# An antibody Fv against ORF060

The surface this Fv covers on ORF060, a protein from Bacilli, consists mainly of two helices near the N-terminus and the short loop between them. It mixes hydrophobic side chains with charges of both signs.

Target sequence: MDTNKLKSKLVYNKIDPSTLLDSLKEKGINISKSSYYKRMRGEVEFSLSEIRSIADILELTPEEIMDIFFN

Starting Fv: VH: QVQLVQSGAEVKKPGASVKLSCKASGFTFTDYGMSWVRQAPGQGLEWMGEIYPGIDGSNYAQKFQGRVTITADTSTSTAYMELSSLRSEDTAVYYCARLESLRDRGRSRRLFKAFISWGQGTLVTVSS VL: DIQMTQSPSSLSASVGDKVTITCHASQGINNELAWYQQKPGKAPKPLIYAASTLQSGVPSRFSGGGSGADYTLTISSLQPEDFATYYCQQDKRYSSTFGQGTKVEIK

Predicted structure:
Amino acid sequence: MDTNKLKSKLVYNKIDPSTLLDSLKEKGINISKSSYYKRMRGEVEFSLSEIRSIADILELTPEEIMDIFFN
Amino acid sequence: QVQLVQSGAEVKKPGASVKLSCKASGFTFTDYGMSWVRQAPGQGLEWMGEIYPGIDGSNYAQKFQGRVTITADTSTSTAYMELSSLRSEDTAVYYCARLESLRDRGRSRRLFKAFISWGQGTLVTVSS
Amino acid sequence: DIQMTQSPSSLSASVGDKVTITCHASQGINNELAWYQQKPGKAPKPLIYAASTLQSGVPSRFSGGGSGADYTLTISSLQPEDFATYYCQQDKRYSSTFGQGTKVEIK
Repeated sequence: MDTNKLKSKLVYNKIDPSTLLDSLKEKGINISKSSYYKRMRGEVEFSLSEIRSIADILELTPEEIMDIFFN
Repeated sequence: QVQLVQSGAEVKKPGASVKLSCKASGFTFTDYGMSWVRQAPGQGLEWMGEIYPGIDGSNYAQKFQGRVTITADTSTSTAYMELSSLRSEDTAVYYCARLESLRDRGRSRRLFKAFISWGQGTLVTVSS
Repeated sequence: DIQMTQSPSSLSASVGDKVTITCHASQGINNELAWYQQKPGKAPKPLIYAASTLQSGVPSRFSGGGSGADYTLTISSLQPEDFATYYCQQDKRYSSTFGQGTKVEIK
């Protein structure tokens, strides 16, 4: 995962950690703050369902999904 | 309770820089975005930029790109705004404000943004 | 950056009057619009978010409307405490933009 590109997308879309976690919860994905930060540090990978939901929230293109999560 | 406490008034000469602080309490500082908004005397509100301390990223208004730097110190829960190459037109009250994400009640599950919590404002006077 | 234009720049009205303020965005903002009230010497106070949703504690005489690029703030029956300047604000993407403000004066 390219963490810096993900962070850039979050900032551009004005999605802070509280907003992202709440938006994921609305999609049925419950991630604790600690689990979220572990993923953002690269210690744990996002699941495919988490990636799909993040891509929906950020309106990522297929190229952006591959570039961020599957490099 | 959410509080944003700003540093005291500043008097500066043209060409100088100013660095203002905004100390946050009553919430997890790294969970939220923080913006700076200024207002010249008798004028409207002007958004300058924002920082996302938990993401370590910033957005800047195009007008201020290259003159403004917004930073954060997570150990003290404090946001900073530095404005360089000051001019008399930079005389204003500078506010920090926390960006909130809110749901539309009863119609949409979309998140919408607004500045709910504001600091008290800091007057910066630029005069020769 | 998205440009926000408010109309009118100022108005005078009597207690009990209906007041309408408009806000035009330079492109569609999909209801990502908030309204603020500001009194002299104070920070802005949020009134409305999501174009039409009242913030907690805001009197029901305030309402918001519109869609796309054109939005309105309405005060159904003006009260003495509503003497203030009103701002619209968009926050759709990386930037945020305020309208220039509308000063409401009580006759």

Every structure and outcome here comes from a prediction model, with no binding measured. Numbering is sequential along each chain; H: and L: mark the antibody's heavy and light chains, and unprefixed residues belong to the target. Each variant is compared with the parent sequence, the best design up to that point.

## 1. H:L111Y

H:Leu111, in CDR-H3, grazes Thr19, Asp22 and Ser23. With tyrosine here, predicted binding is weaker. The ring packs against Thr19 and Ser23, but the H:Gly33 backbone hydrogen bond to Asp16 and the H:Arg103 salt bridge to Asp22 disappear, suggesting that its bulk disturbs better contacts.

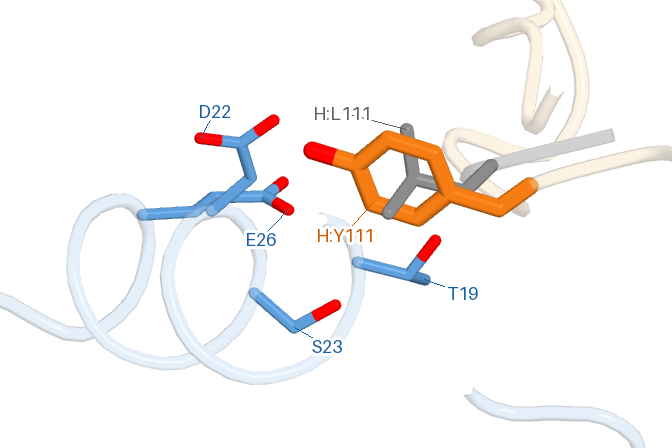
H:L111Y beside Thr19, Asp22, Ser23 and Glu26, with the old side chain gray, the new one orange and target residues blue. These views use one predicted model apiece and draw its polar contacts as dashes; the text follows the consensus of the predictions, so the two can differ.

## 2. H:R103L

H:Arg103, also in CDR-H3, forms salt bridges with Asp22 and Glu26. The variant underperforms in silico. Leucine still lies against Glu26, and H:Leu111 gains packing on Asp22 and Ser23, but hydrophobic contact apparently cannot replace charge pairing on this acidic helix face.

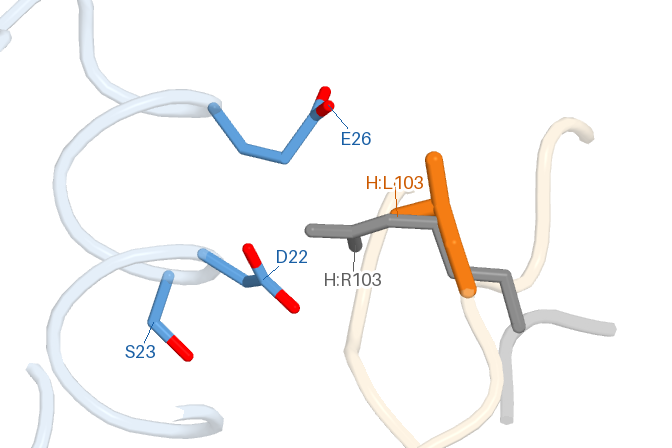
H:R103L with Asp22, Ser23 and Glu26.

## 3. H:D31P

In CDR-H1, H:Asp31 hydrogen-bonds to Ser18 through its backbone and pairs with Lys33. Predicted affinity is far lower, and the model cannot place the variant reliably. Proline removes the charge and constrains the backbone, either of which could be responsible.

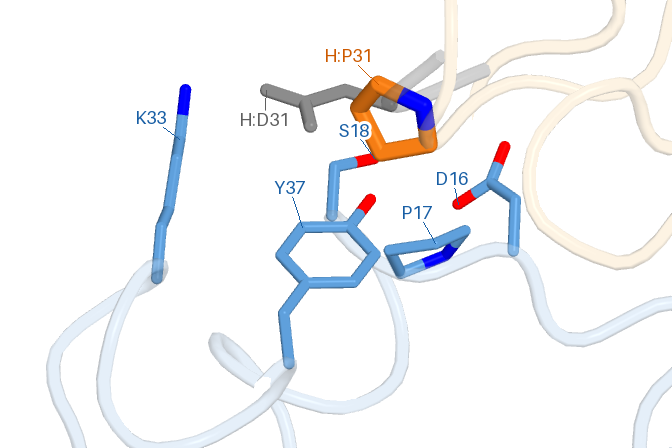
H:D31P laid onto the parent's pose, near Asp16, Ser18 and Lys33.

## 4. H:E50D + H:R109H

H:Glu50 in CDR-H2 makes a salt bridge with Lys14, as H:Arg109 in CDR-H3 does with Glu26. The pair underperforms badly in silico, leaving the binding mode uncertain. Aspartate has less reach and histidine is mostly neutral, so either bridge may suffer.

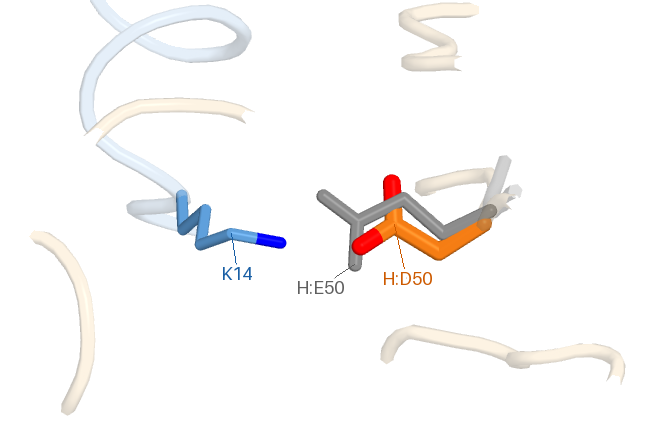
H:E50D superimposed on the parent's pose, beside Lys14.

## 5. H:S101Y

H:Ser101, in CDR-H3, sits against Thr19 and hydrogen-bonds to it. Tyrosine makes predicted binding much weaker, and no dependable pose emerges. There is probably too little room for a ring.

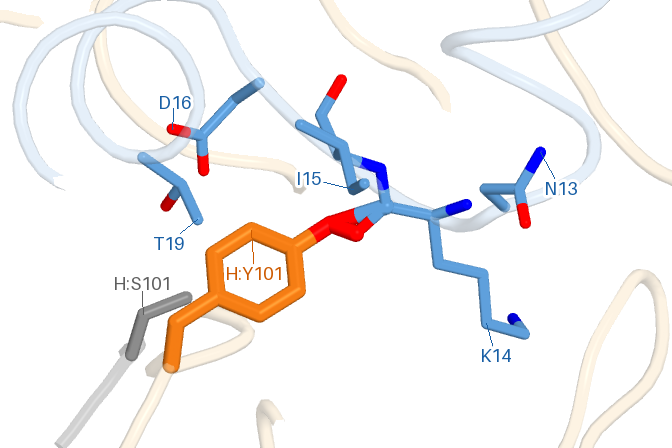
H:S101Y with Asn13 through Asp16, and Thr19.

## 6. L:S95F

L:Ser95, in CDR-L3, only brushes Lys14. Predicted affinity is much lower with phenylalanine. The ring hardly engages Lys14, and although H:Leu99 now packs there, H:Arg103 loses its bridge to Glu26 and H:Asp31 its packing on Lys33. These scattered changes may reflect a shift of the whole Fv.

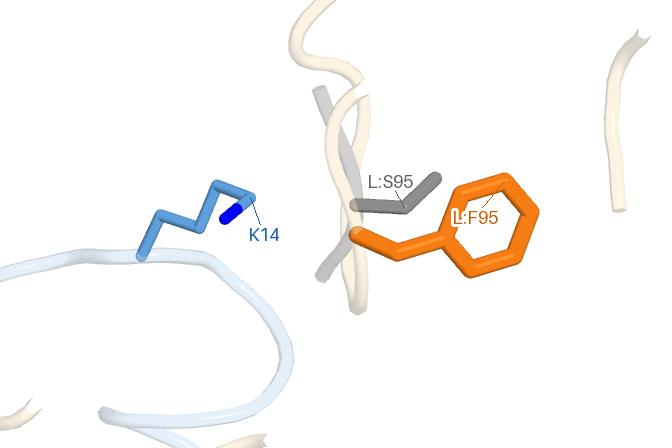
L:S95F next to Lys14.

## 7. L:Y94G

L:Tyr94, in CDR-L3, packs against Tyr12 while its backbone hydrogen-bonds to Tyr12 and Lys14. Glycine outperforms it in silico, and this variant becomes the parent sequence. Only the backbone bond to Tyr12 survives here, and H:Asp31 loses packing on Lys33. The contacts do not explain the gain; perhaps glycine relieves strain in the loop.

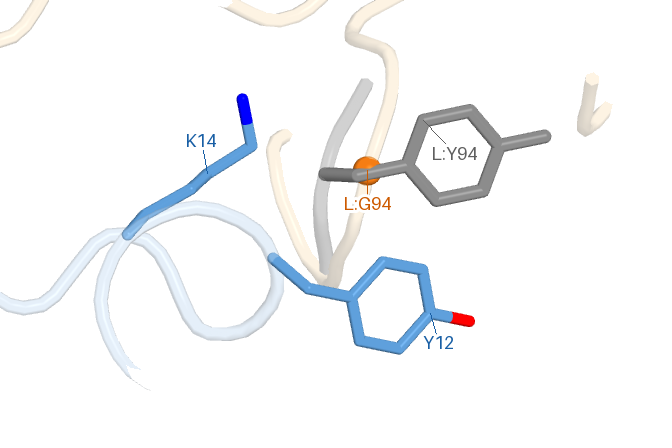
L:Y94G with Tyr12 and Lys14.

## 8. H:G33A + H:L111I + H:K113W

H:Gly33 in CDR-H1 bonds to Asp16 through its backbone; in CDR-H3, H:Leu111 skims Thr19, Asp22 and Ser23, and H:Lys113 lies against Lys14. Predicted binding is stronger, and all three substitutions are carried forward.

H:Trp113 packs on Lys14 and hydrogen-bonds to its backbone, while H:Ala33 and H:Ile111 make only light contact. H:Ile55 and H:Asn59 lose interactions with Val11, and L:Asp91 its packing on Lys14. Replacing a positive charge beside Lys14 with an aromatic ring plausibly helps, though no substitution is tested alone.

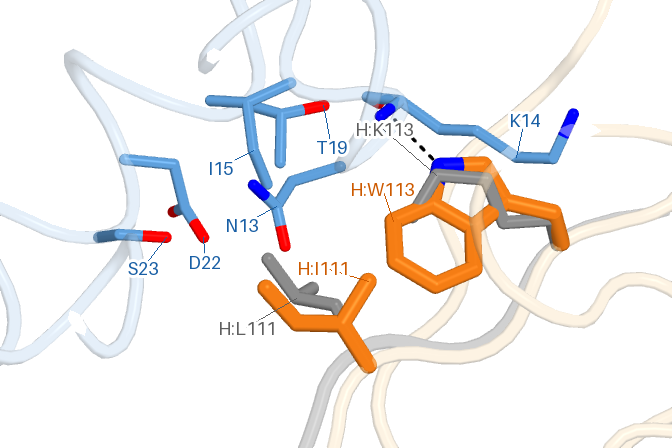
H:K113W and H:L111I with Lys14, Thr19, Asp22 and Ser23.

## 9. H:S58T + H:F115L

H:Ser58, in CDR-H2, is at the edge of Val11, and H:Phe115, in CDR-H3, has no consistent target contact. Together the substitutions give higher predicted affinity and enter the parent sequence.

Neither new side chain adds contacts, so the effect is probably indirect. H:Ile55 packs on Val11 again, H:Asn59 regains its bond to the Val11 backbone, and L:Asp91 settles back against Lys14 as H:Leu99 leaves it.

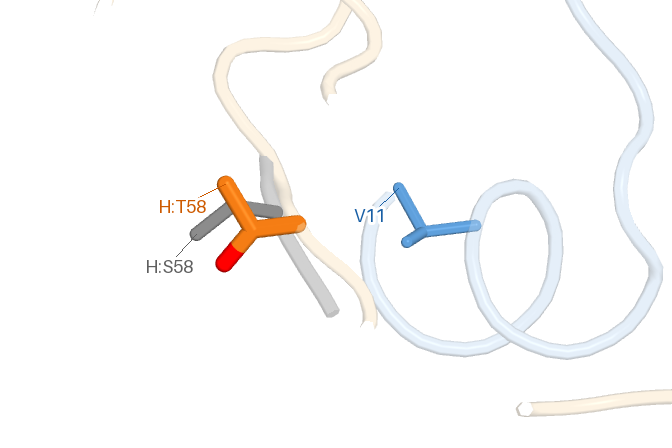
H:S58T beside Val11.

## 10. H:D104R + H:W113E + L:D91I

H:Asp104, in CDR-H3, makes no lasting target contact. H:Trp113 packs on Lys14 and bonds to its backbone, and L:Asp91 in CDR-L3 pairs with its charge. In silico, this combination underperforms by a wide margin.

H:Glu113 and L:Ile91 both touch Lys14 without forming a salt bridge or hydrogen bond, and H:Arg104 stays clear of the target. The arginine bridges to Asp22 and Glu26 also vanish. Lost polar contacts are a likely cause, but the blame cannot be divided.

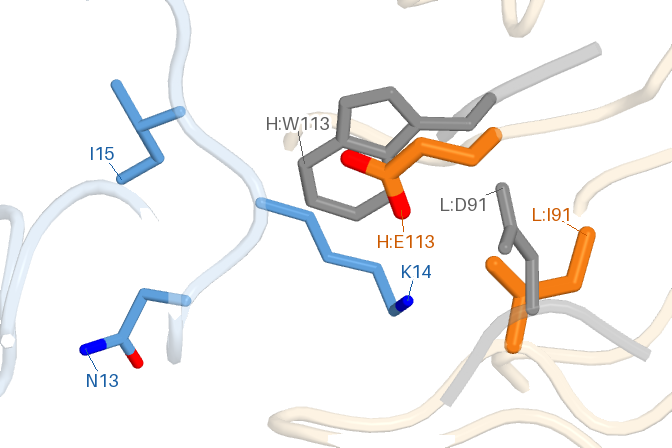
H:W113E and L:D91I with Asn13, Lys14 and Ile15.

## 11. H:A33G + H:W113K + L:G94Y

These substitutions restore three starting residues. In the parent, H:Ala33 has a backbone bond to Asp16, H:Trp113 holds Lys14, and L:Gly94 bonds to the Tyr12 backbone. Predicted binding is far weaker.

Those contacts persist, and L:Tyr94 adds packing on Tyr12, but hydrogen bonds from H:Arg103 to Ser23 and L:Ser95 to Lys14 are lost. Since lysine also bonds to the Lys14 backbone, any advantage of tryptophan may lie in avoiding charge repulsion.

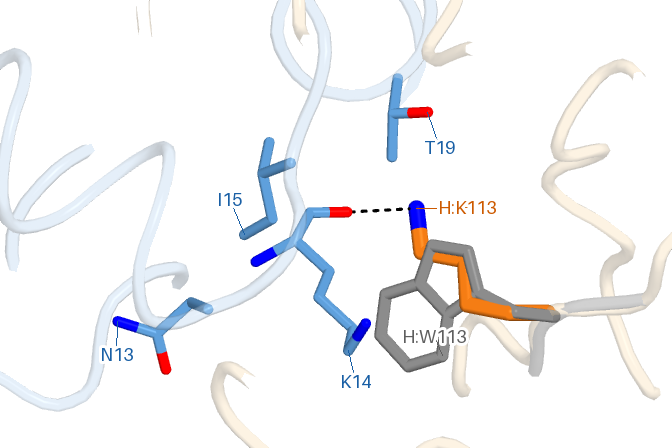
H:W113K with Asn13, Lys14, Ile15 and Thr19.

## 12. L:S95Y + L:S96A

The backbone of L:Ser95 now hydrogen-bonds to Lys14, which L:Ser96 just reaches. The variant has lower predicted affinity. L:Tyr95 loses that bond and L:Ala96 has no regular contact. Taken with L:S95F, this suggests that rings fit poorly at L:95, although the alanine may contribute.

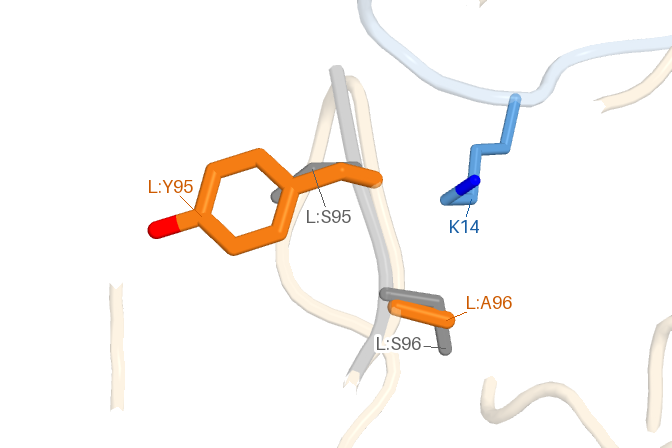
L:S95Y and L:S96A beside Lys14.

## 13. H:Y52E

H:Tyr52, in CDR-H2, packs across Val11, Lys14 and Asp16. Glutamate underperforms severely in silico and yields no trustworthy complex. It removes a broad packing surface and may also be repelled by Asp16.

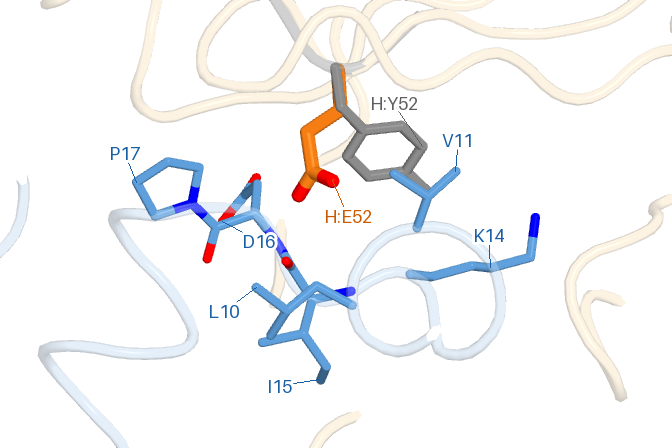
H:Y52E overlaid on the parent's pose, with Leu10, Val11 and Lys14 through Pro17.

## 14. H:Y52F + L:R93T

H:Tyr52 covers Val11, Lys14 and Asp16; L:Arg93, in CDR-L3, packs on Tyr12 and Asn13, hydrogen-bonds to Asn13 and pairs with Glu59. Predicted affinity is much lower.

H:Phe52 preserves the ring's contacts. L:Thr93 keeps the packing and bonds to Tyr12, but loses the Asn13 bond and Glu59 bridge. That points toward the missing arginine, without excluding a role for the tyrosine hydroxyl.

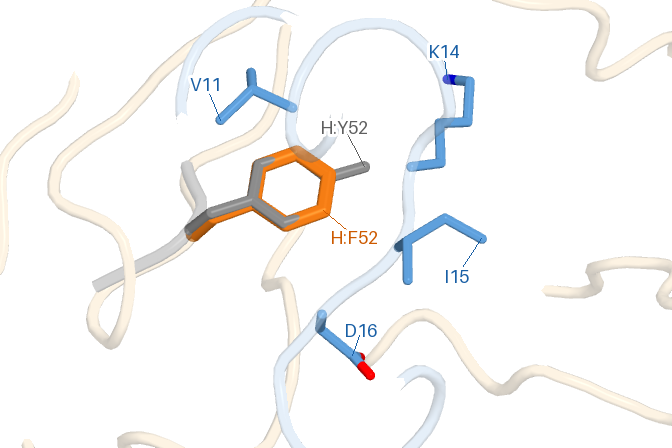
H:Y52F with Val11, Lys14, Ile15 and Asp16.

## 15. H:Y52S

Here serine replaces the H:Tyr52 ring that spans Val11, Lys14 and Asp16. Predicted binding is far weaker, with no convincing pose. Serine is neutral and retains a hydroxyl, so loss of the ring is the simplest explanation for both this result and H:Y52E.

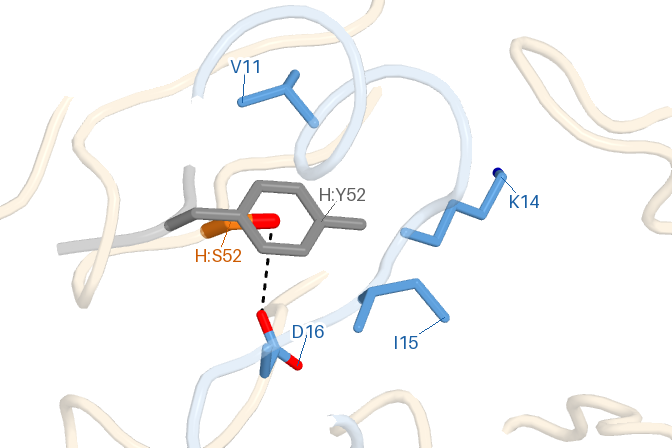
H:Y52S with Val11, Lys14, Ile15 and Asp16.

## 16. H:A33G + H:S101T + L:G94R

H:Ala33 and L:Gly94 make backbone bonds to Asp16 and Tyr12 respectively, and H:Ser101 bonds to Thr19. The variant underperforms markedly in silico.

H:Thr101 keeps the serine's contacts and L:Arg94 adds packing on Tyr12, but H:Gly33 loses the Asp16 bond and L:Ser95 its bond to Lys14. The latter also happens in variant 11, hinting that glycine at H:33 or a side chain at L:94, features both variants share, unsettles the interface.

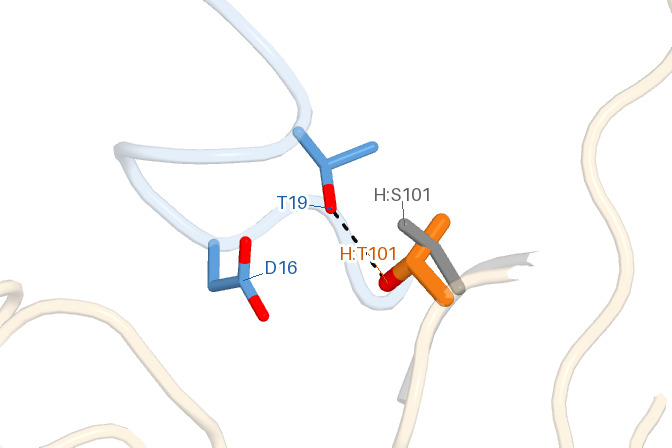
H:S101T with Asp16 and Thr19.

## 17. H:T30N + H:I55V + L:R93H

H:Thr30, in CDR-H1, lightly touches Pro17 and Tyr37. H:Ile55, in CDR-H2, nestles among Lys7, Leu10, Val11 and Pro17, while L:Arg93 engages Tyr12, Asn13 and Glu59. Predicted affinity is far lower.

H:Asn30 now grazes Val11, H:Val55 packs on Ser8 and Val11, and L:His93 loses steady contact. The Fv seems to have slipped, and any of the substitutions could contribute.

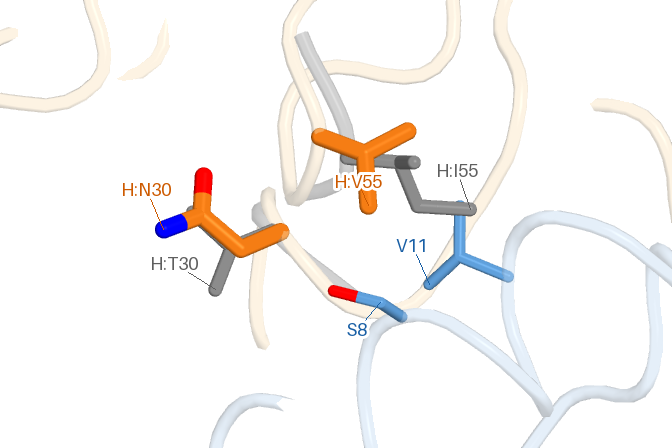
H:I55V and H:T30N near Ser8 and Val11, with the parent binder laid onto the new pose.

## What ORF060 asks of a binder

The best design is variant 9, carrying H:G33A + H:S58T + H:L111I + H:K113W + H:F115L + L:Y94G. Its interface is modelled with confidence, and its predicted binding is much stronger than that of the starting Fv.

Final Fv: VH: QVQLVQSGAEVKKPGASVKLSCKASGFTFTDYAMSWVRQAPGQGLEWMGEIYPGIDGTNYAQKFQGRVTITADTSTSTAYMELSSLRSEDTAVYYCARLESLRDRGRSRRIFWALISWGQGTLVTVSS VL: DIQMTQSPSSLSASVGDKVTITCHASQGINNELAWYQQKPGKAPKPLIYAASTLQSGVPSRFSGGGSGADYTLTISSLQPEDFATYYCQQDKRGSSTFGQGTKVEIK

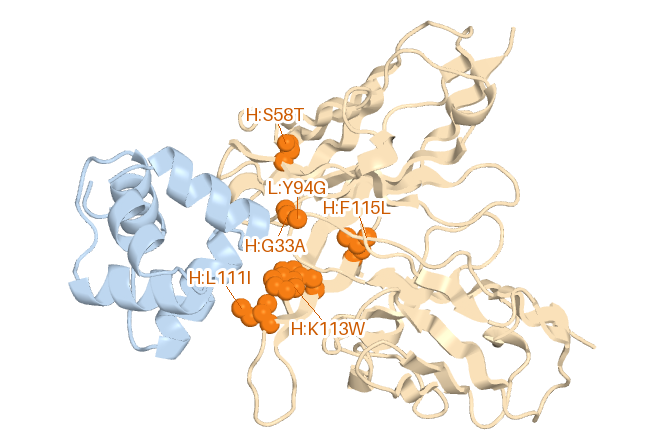
The final complex, with the target pale blue, the binder pale orange and side chains that differ from the start as orange spheres.

The predictions favor surrounding Lys14 with acids at H:50 and L:91 and aromatic rings at H:52 and H:113, with isoleucine at H:55 covering the patch around Val11. They also favor complementary charges at the rim: H:Arg103 and H:Arg109 for Asp22 and Glu26, L:Arg93 for Glu59, and H:Asp31 for Lys33. Single substitutions support H:Asp31, H:Tyr52 and H:Arg103; evidence for the others comes from combinations.

Where the loops approach closely, small residues fare best in the models: glycine at L:94 and serine at L:95 and H:101. The things to avoid are rings at H:101, H:111 and L:95, proline at H:31, loss of the H:52 ring, and trading a salt bridge for extra packing.